Review of a minibinder against a DUF559 domain-containing protein from Pasteurellaceae

Target sequence: MRNQNKQLAQYATELRRNMTDAEYALWYHLRNKNFCGIRFNRQVIIGRYIVDFCCRRLKLIIELDGIQHIEQARYDLERTKYLNNKGYKVIRFWNDEVLTKIDNVLEEIYIEIEQLSPLSLRQLPP

Starting binder sequence: MSERAEKGIEDLVKAIEIAQSLGNSSAKRALKYVLSVPTGEDVADAMEKVLKENPELKEKLNQ

The site on this DUF559 protein ran from a helical patch around I70, A73 and L77, past the loop residues Q68 and H69, to a strand carrying R92, F93 and W94. The acidic D65, D96, E97 and E108 lay nearby. The binder was 63 residues long, so every higher residue number here belongs to the target.

In the starting design, binder helix 1 laid I9, E10, V13 and I16 against the target, helix 2 met the strand and its acidic neighbours through K28, R29, K32 and Y33, and helix 3 contributed V43. Structures and binding outcomes alike were computed, and nothing was measured. Each trial made one or more replacements in the template, meaning the best design up to that point.

Trial 1. As far as predicted binding went, L35E was severely detrimental. In the template, L35 on binder helix 2 rested against target Q68 and A73, whereas the variant could not be placed reliably on the target. A likely reason was the cost of pushing a charged group into a spot suited to a nonpolar side chain. L35 stayed.

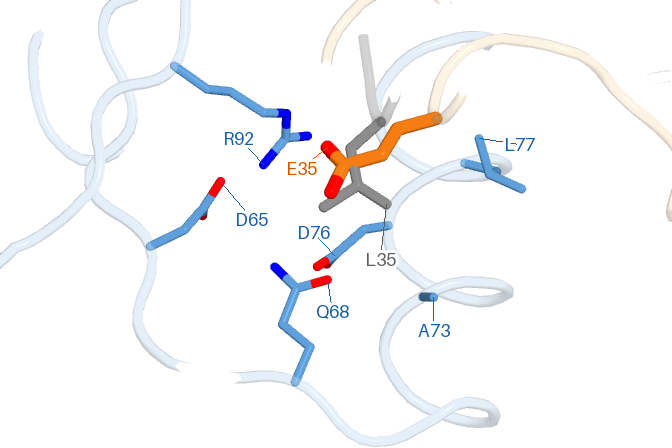
L35E is shown with target D65, Q68, A73, D76, L77 and R92, with the old side chain in gray, the new one in orange and target residues in blue. In every panel, a dashed line is a polar contact in that particular model; the discussion ignores those that don't recur across predictions.

Trial 2. R29E left the design an about equally good binder in the prediction. R29 on helix 2 had formed salt bridges with target E97 and E108, leaned on F93 and hydrogen-bonded to the R92 backbone. The glutamate lost these contacts and put a negative charge near both acids. Binder K32 picked up a salt bridge to E97, which may have compensated. The template was unchanged.

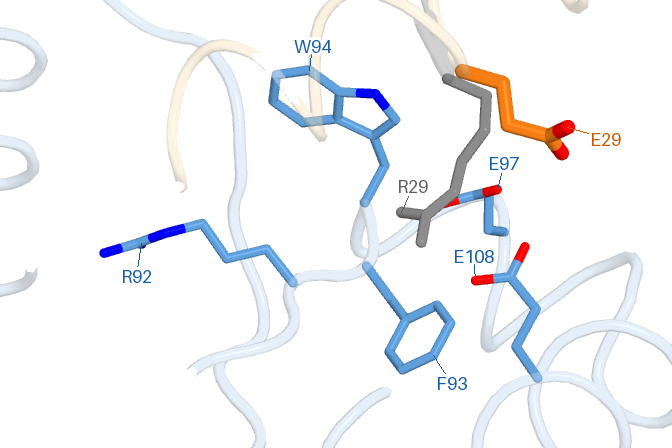
R29E is shown with target R92, F93, W94, E97 and E108.

Trial 3. Q20T amounted to a neutral replacement for modelled binding. Q20 on helix 1 only grazed target I67, and threonine made no consistent contact, so there was probably little to lose. It was not adopted.

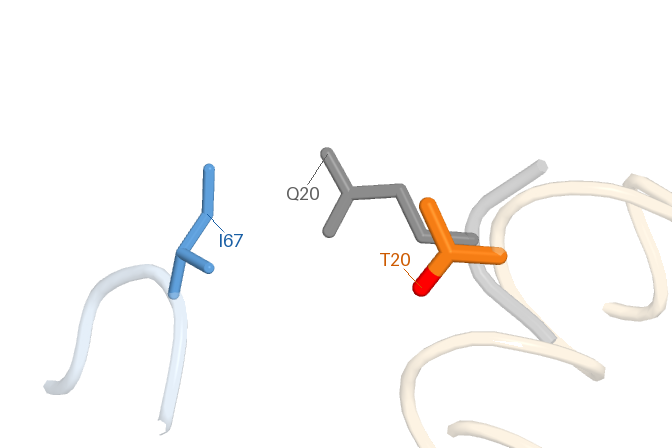
Q20T is shown beside target I67.

Trial 4. For V34I, predicted binding to the target was steady. Valine and isoleucine at this helix 2 position both merely brushed target L77, so the extra carbon found no new packing. The template kept V34.

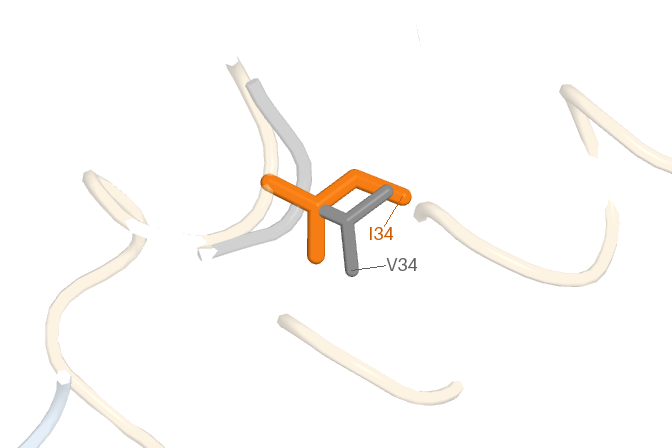
V34I is shown with no target residue near enough to draw.

Trial 5. The K32R variant's affinity was estimated to be higher than the template's. K32 on helix 2 had paired with target D65 but sat near the positive charge of R92. Arginine kept the packing against F93 and W94, hydrogen-bonded to the R92 backbone and formed salt bridges with E97 and E108, while binder R29 gave up its bridge to E97. The broad guanidinium group probably suited this cluster of acceptors because it can engage several at once. K32R entered the template.

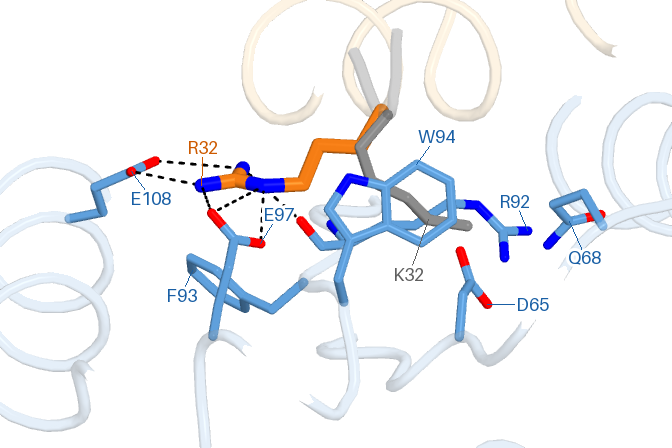
K32R is shown with target D65, R92, F93, W94, E97 and E108.

Trial 6. Together, I16V and K28W were strongly detrimental to computed binding. On helix 1, the smaller valine still touched target W94 but exchanged Q68 for I67. On helix 2, tryptophan preserved the packing and backbone hydrogen bond of K28 with W94, but lost the salt bridge to D96. Binder S25 also lost its hydrogen bond to target K101. The missing charge pair was a plausible cause, though neither replacement was tested alone. Both were dropped.

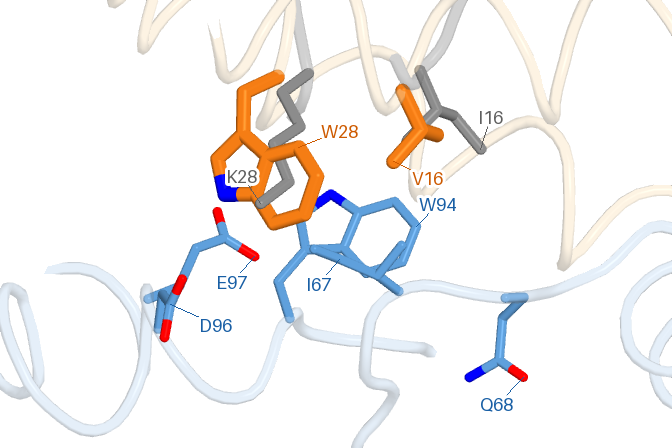
K28W and I16V are shown with target I67, Q68, W94, D96 and E97.

Trial 7. K28G left the design a much weaker predicted binder, and no dependable bound arrangement emerged. Glycine had no side chain to lie against target W94 or reach D96, and its flexibility may also have loosened helix 2. K28 was retained.

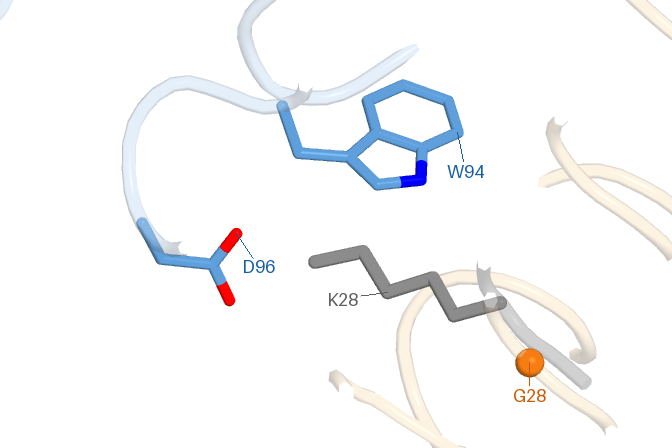
K28G is overlaid on the template's pose beside target W94 and D96.

Trial 8. R32F was a major downgrade to expected binding. The variant's position on the target became uncertain. Although target F93 and W94 offered aromatic neighbours, phenylalanine could supply neither the salt bridges to E97 and E108 nor the hydrogen bond to the R92 backbone, which probably explained the loss. R32 stayed.

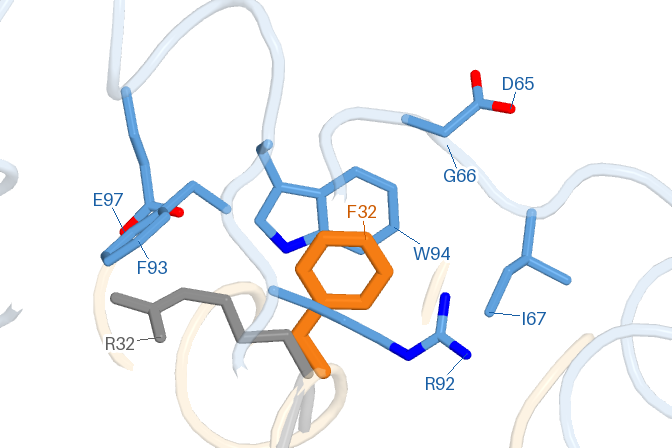
R32F is shown with target D65, R92, F93, W94 and E97.

Trial 9. For V37N, modelled binding was higher. This binder loop position lay at the rim of the interface, where valine had skimmed target T80 and asparagine skimmed K89. Elsewhere, binder E10 gained packing against target I70. These small shifts did not clearly explain the gain. V37N was carried forward.

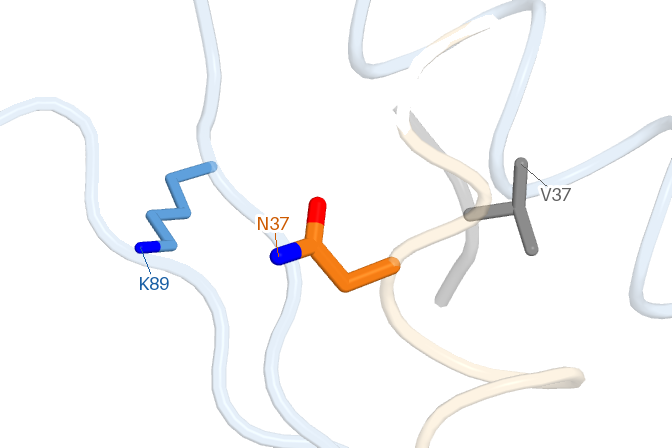
V37N is shown beside target K89.

Trial 10. With I16W and R29N, affinity was estimated to be far below the template's. Tryptophan at 16 kept target W94 but traded Q68 for I67, and binder L35 also moved from Q68 to I67. Asparagine at 29 lost the salt bridge to E108 and scarcely reached E97. Since R29E had been tolerated, the bulky tryptophan was the likelier culprit, although that earlier trial used a different template. Neither replacement was kept.

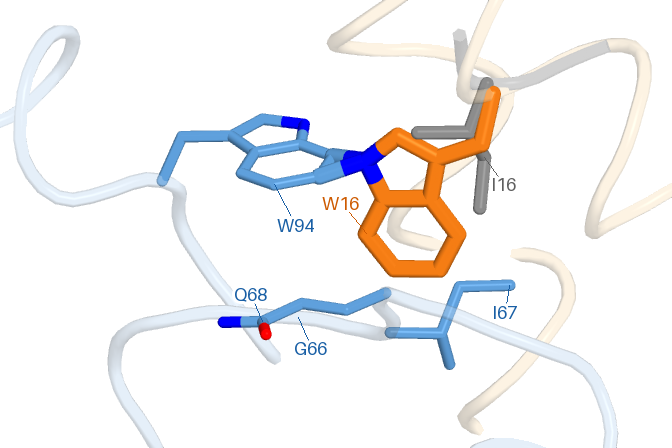
I16W is shown with target G66, I67, Q68 and W94.

Trial 11. As far as predicted binding went, V13D with R32L was highly detrimental. The variant found no convincing placement. Aspartate put a charge where V13 on helix 1 had rested on target H69, and leucine removed the polar group through which R32 held the strand and nearby acids. Either could have done the damage, and both were discarded.

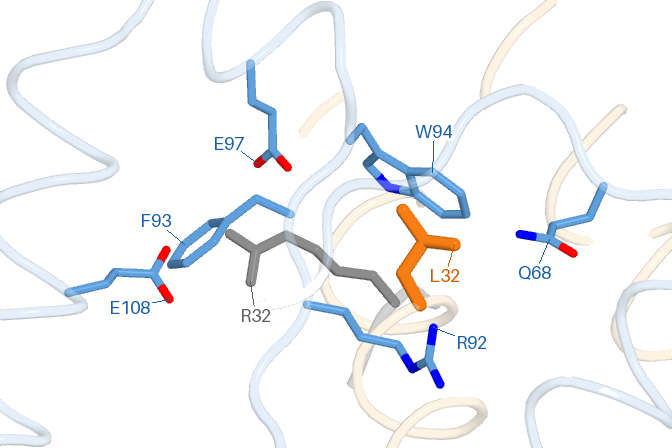
R32L is overlaid on the template's pose with target Q68, R92, F93, W94, E97 and E108.

Trial 12. V13A with R32Q left the design a weaker binder in the model. Alanine still made contact, lying against target H69 and I70. Glutamine packed along the strand and hydrogen-bonded to D65 and W94, but the salt bridges to E97 and E108 were gone. Neutral hydrogen bonds may have been a poor substitute for charge, though the smaller residue at 13 could have contributed. The template stood.

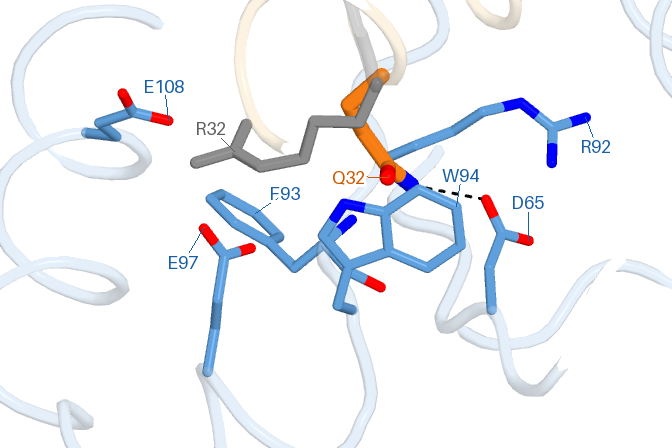
R32Q is shown with target D65, R92, F93, W94, E97 and E108.

Trial 13. Y33K with T39S was an upgrade to computed binding. By this stage Y33 on helix 2 had no lasting target contact, and lysine there just reached E108. Neither threonine nor serine at loop position 39 engaged the target consistently. Extra positive charge near the acidic patch might have helped, but the contacts offered no firm explanation. Both replacements joined the template.

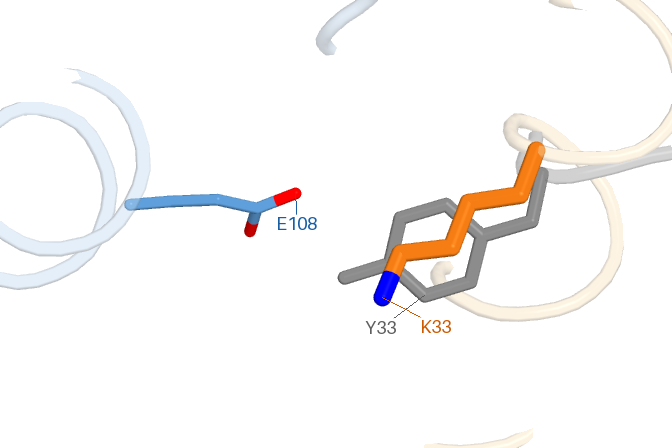
Y33K is shown beside target E108.

Trial 14. For S25A with N37V, predicted binding was higher. Alanine on helix 2 gave up the serine's hydrogen bond to target K101. The restored valine lightly touched L77, T80 and N84, where asparagine had only grazed N84. The clearer gains lay elsewhere: binder E6 formed a salt bridge with target R74, and binder S39 settled against K81 with a backbone hydrogen bond to N84. Because asparagine had beaten valine in trial 9, the benefit may have come from helix-favoring alanine or from the changed surroundings of the loop. Both replacements were adopted.

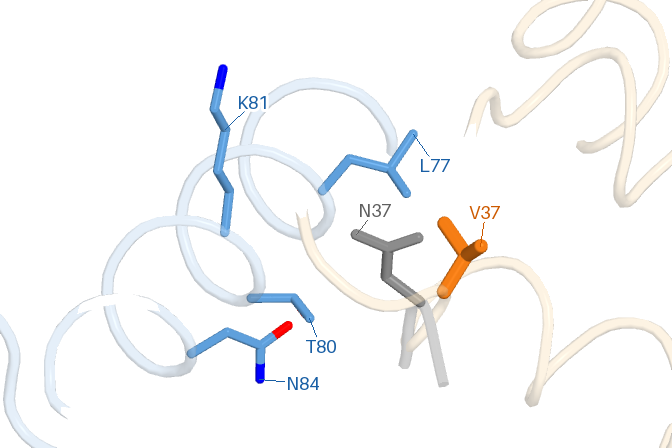
N37V is shown with target L77, T80, K81 and N84.

Trial 15. K28W with V34M was sharply detrimental to modelled binding, and the complex could no longer be predicted with confidence. Tryptophan removed the charge that paired with target D96, while methionine lengthened a side chain that had hardly reached L77. Trials 6 and 7 made the loss of K28 the leading suspect, without clearing V34M. Neither was carried forward.

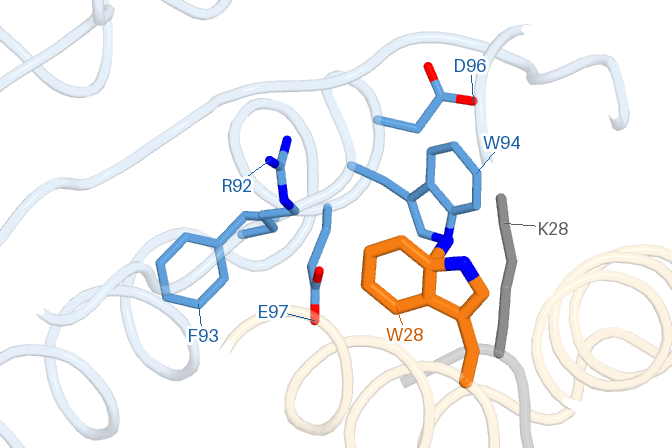
K28W is shown with target R92, F93, W94, D96 and E97.

Trial 16. The affinity of the variant with R29W and R32N was estimated to be much lower than the template's. R29 had merely sat near the like charge of target K101, whereas tryptophan spread across F93, E97, N104, V105 and E108. Asparagine at 32 hydrogen-bonded to D65 and the backbone of F93 and W94, but lost the arginine's salt bridges. Binder K33 took over the bonds to E108 and the R92 backbone, and binder L35 lost touch with W94. The new contacts apparently could not make up for R32, although harm from the tryptophan was not excluded. Both replacements were rejected.

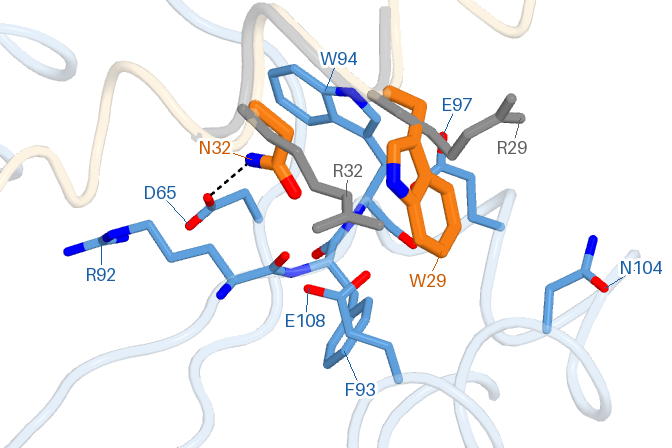
R32N and R29W are shown with target D65, R92, F93, W94, E97, N104 and E108.

The best design overall came from trial 14. It carried S25A, K32R, Y33K and T39S, with position 37 back at valine. Its predicted binding was far better than that of the starting design, and its interface was modelled with confidence.

Final binder sequence: MSERAEKGIEDLVKAIEIAQSLGNASAKRALRKVLSVPSGEDVADAMEKVLKENPELKEKLNQ

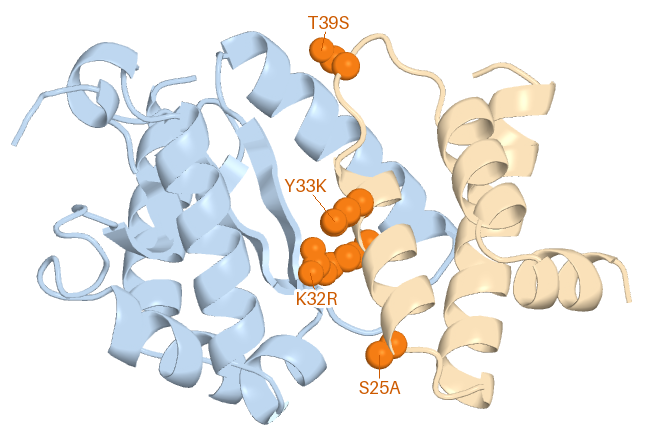
The final complex is shown with the target in pale blue, the binder in pale orange and the side chains that differ from the start as orange spheres.

The predictions favored two positive side chains on binder helix 2, both lying against target W94. Lysine at 28 paired with D96, and arginine at 32 linked the R92 backbone with E97 and E108. Every variant that gave up either one fared worse, whether the substitute was aromatic, aliphatic, neutral polar or glycine, though only K28G and R32F were tested alone.

Around these anchors, the favored design kept medium-sized nonpolar residues: binder I9, V13 and V43 over target H69, I70 and L77, and binder I16 and L35 against Q68 and W94. The predictions argued against an acid at 35 and, less certainly because the replacements were paired, against an acid at 13 or a change of size at 16. Binder E6, S36 and S39 added supporting contacts. Positions 20, 29 and 34 each tolerated a replacement, and gains accompanied changes at the peripheral positions 25, 33, 37 and 39. The predictions therefore favored varying the rim while preserving K28, R32 and L35.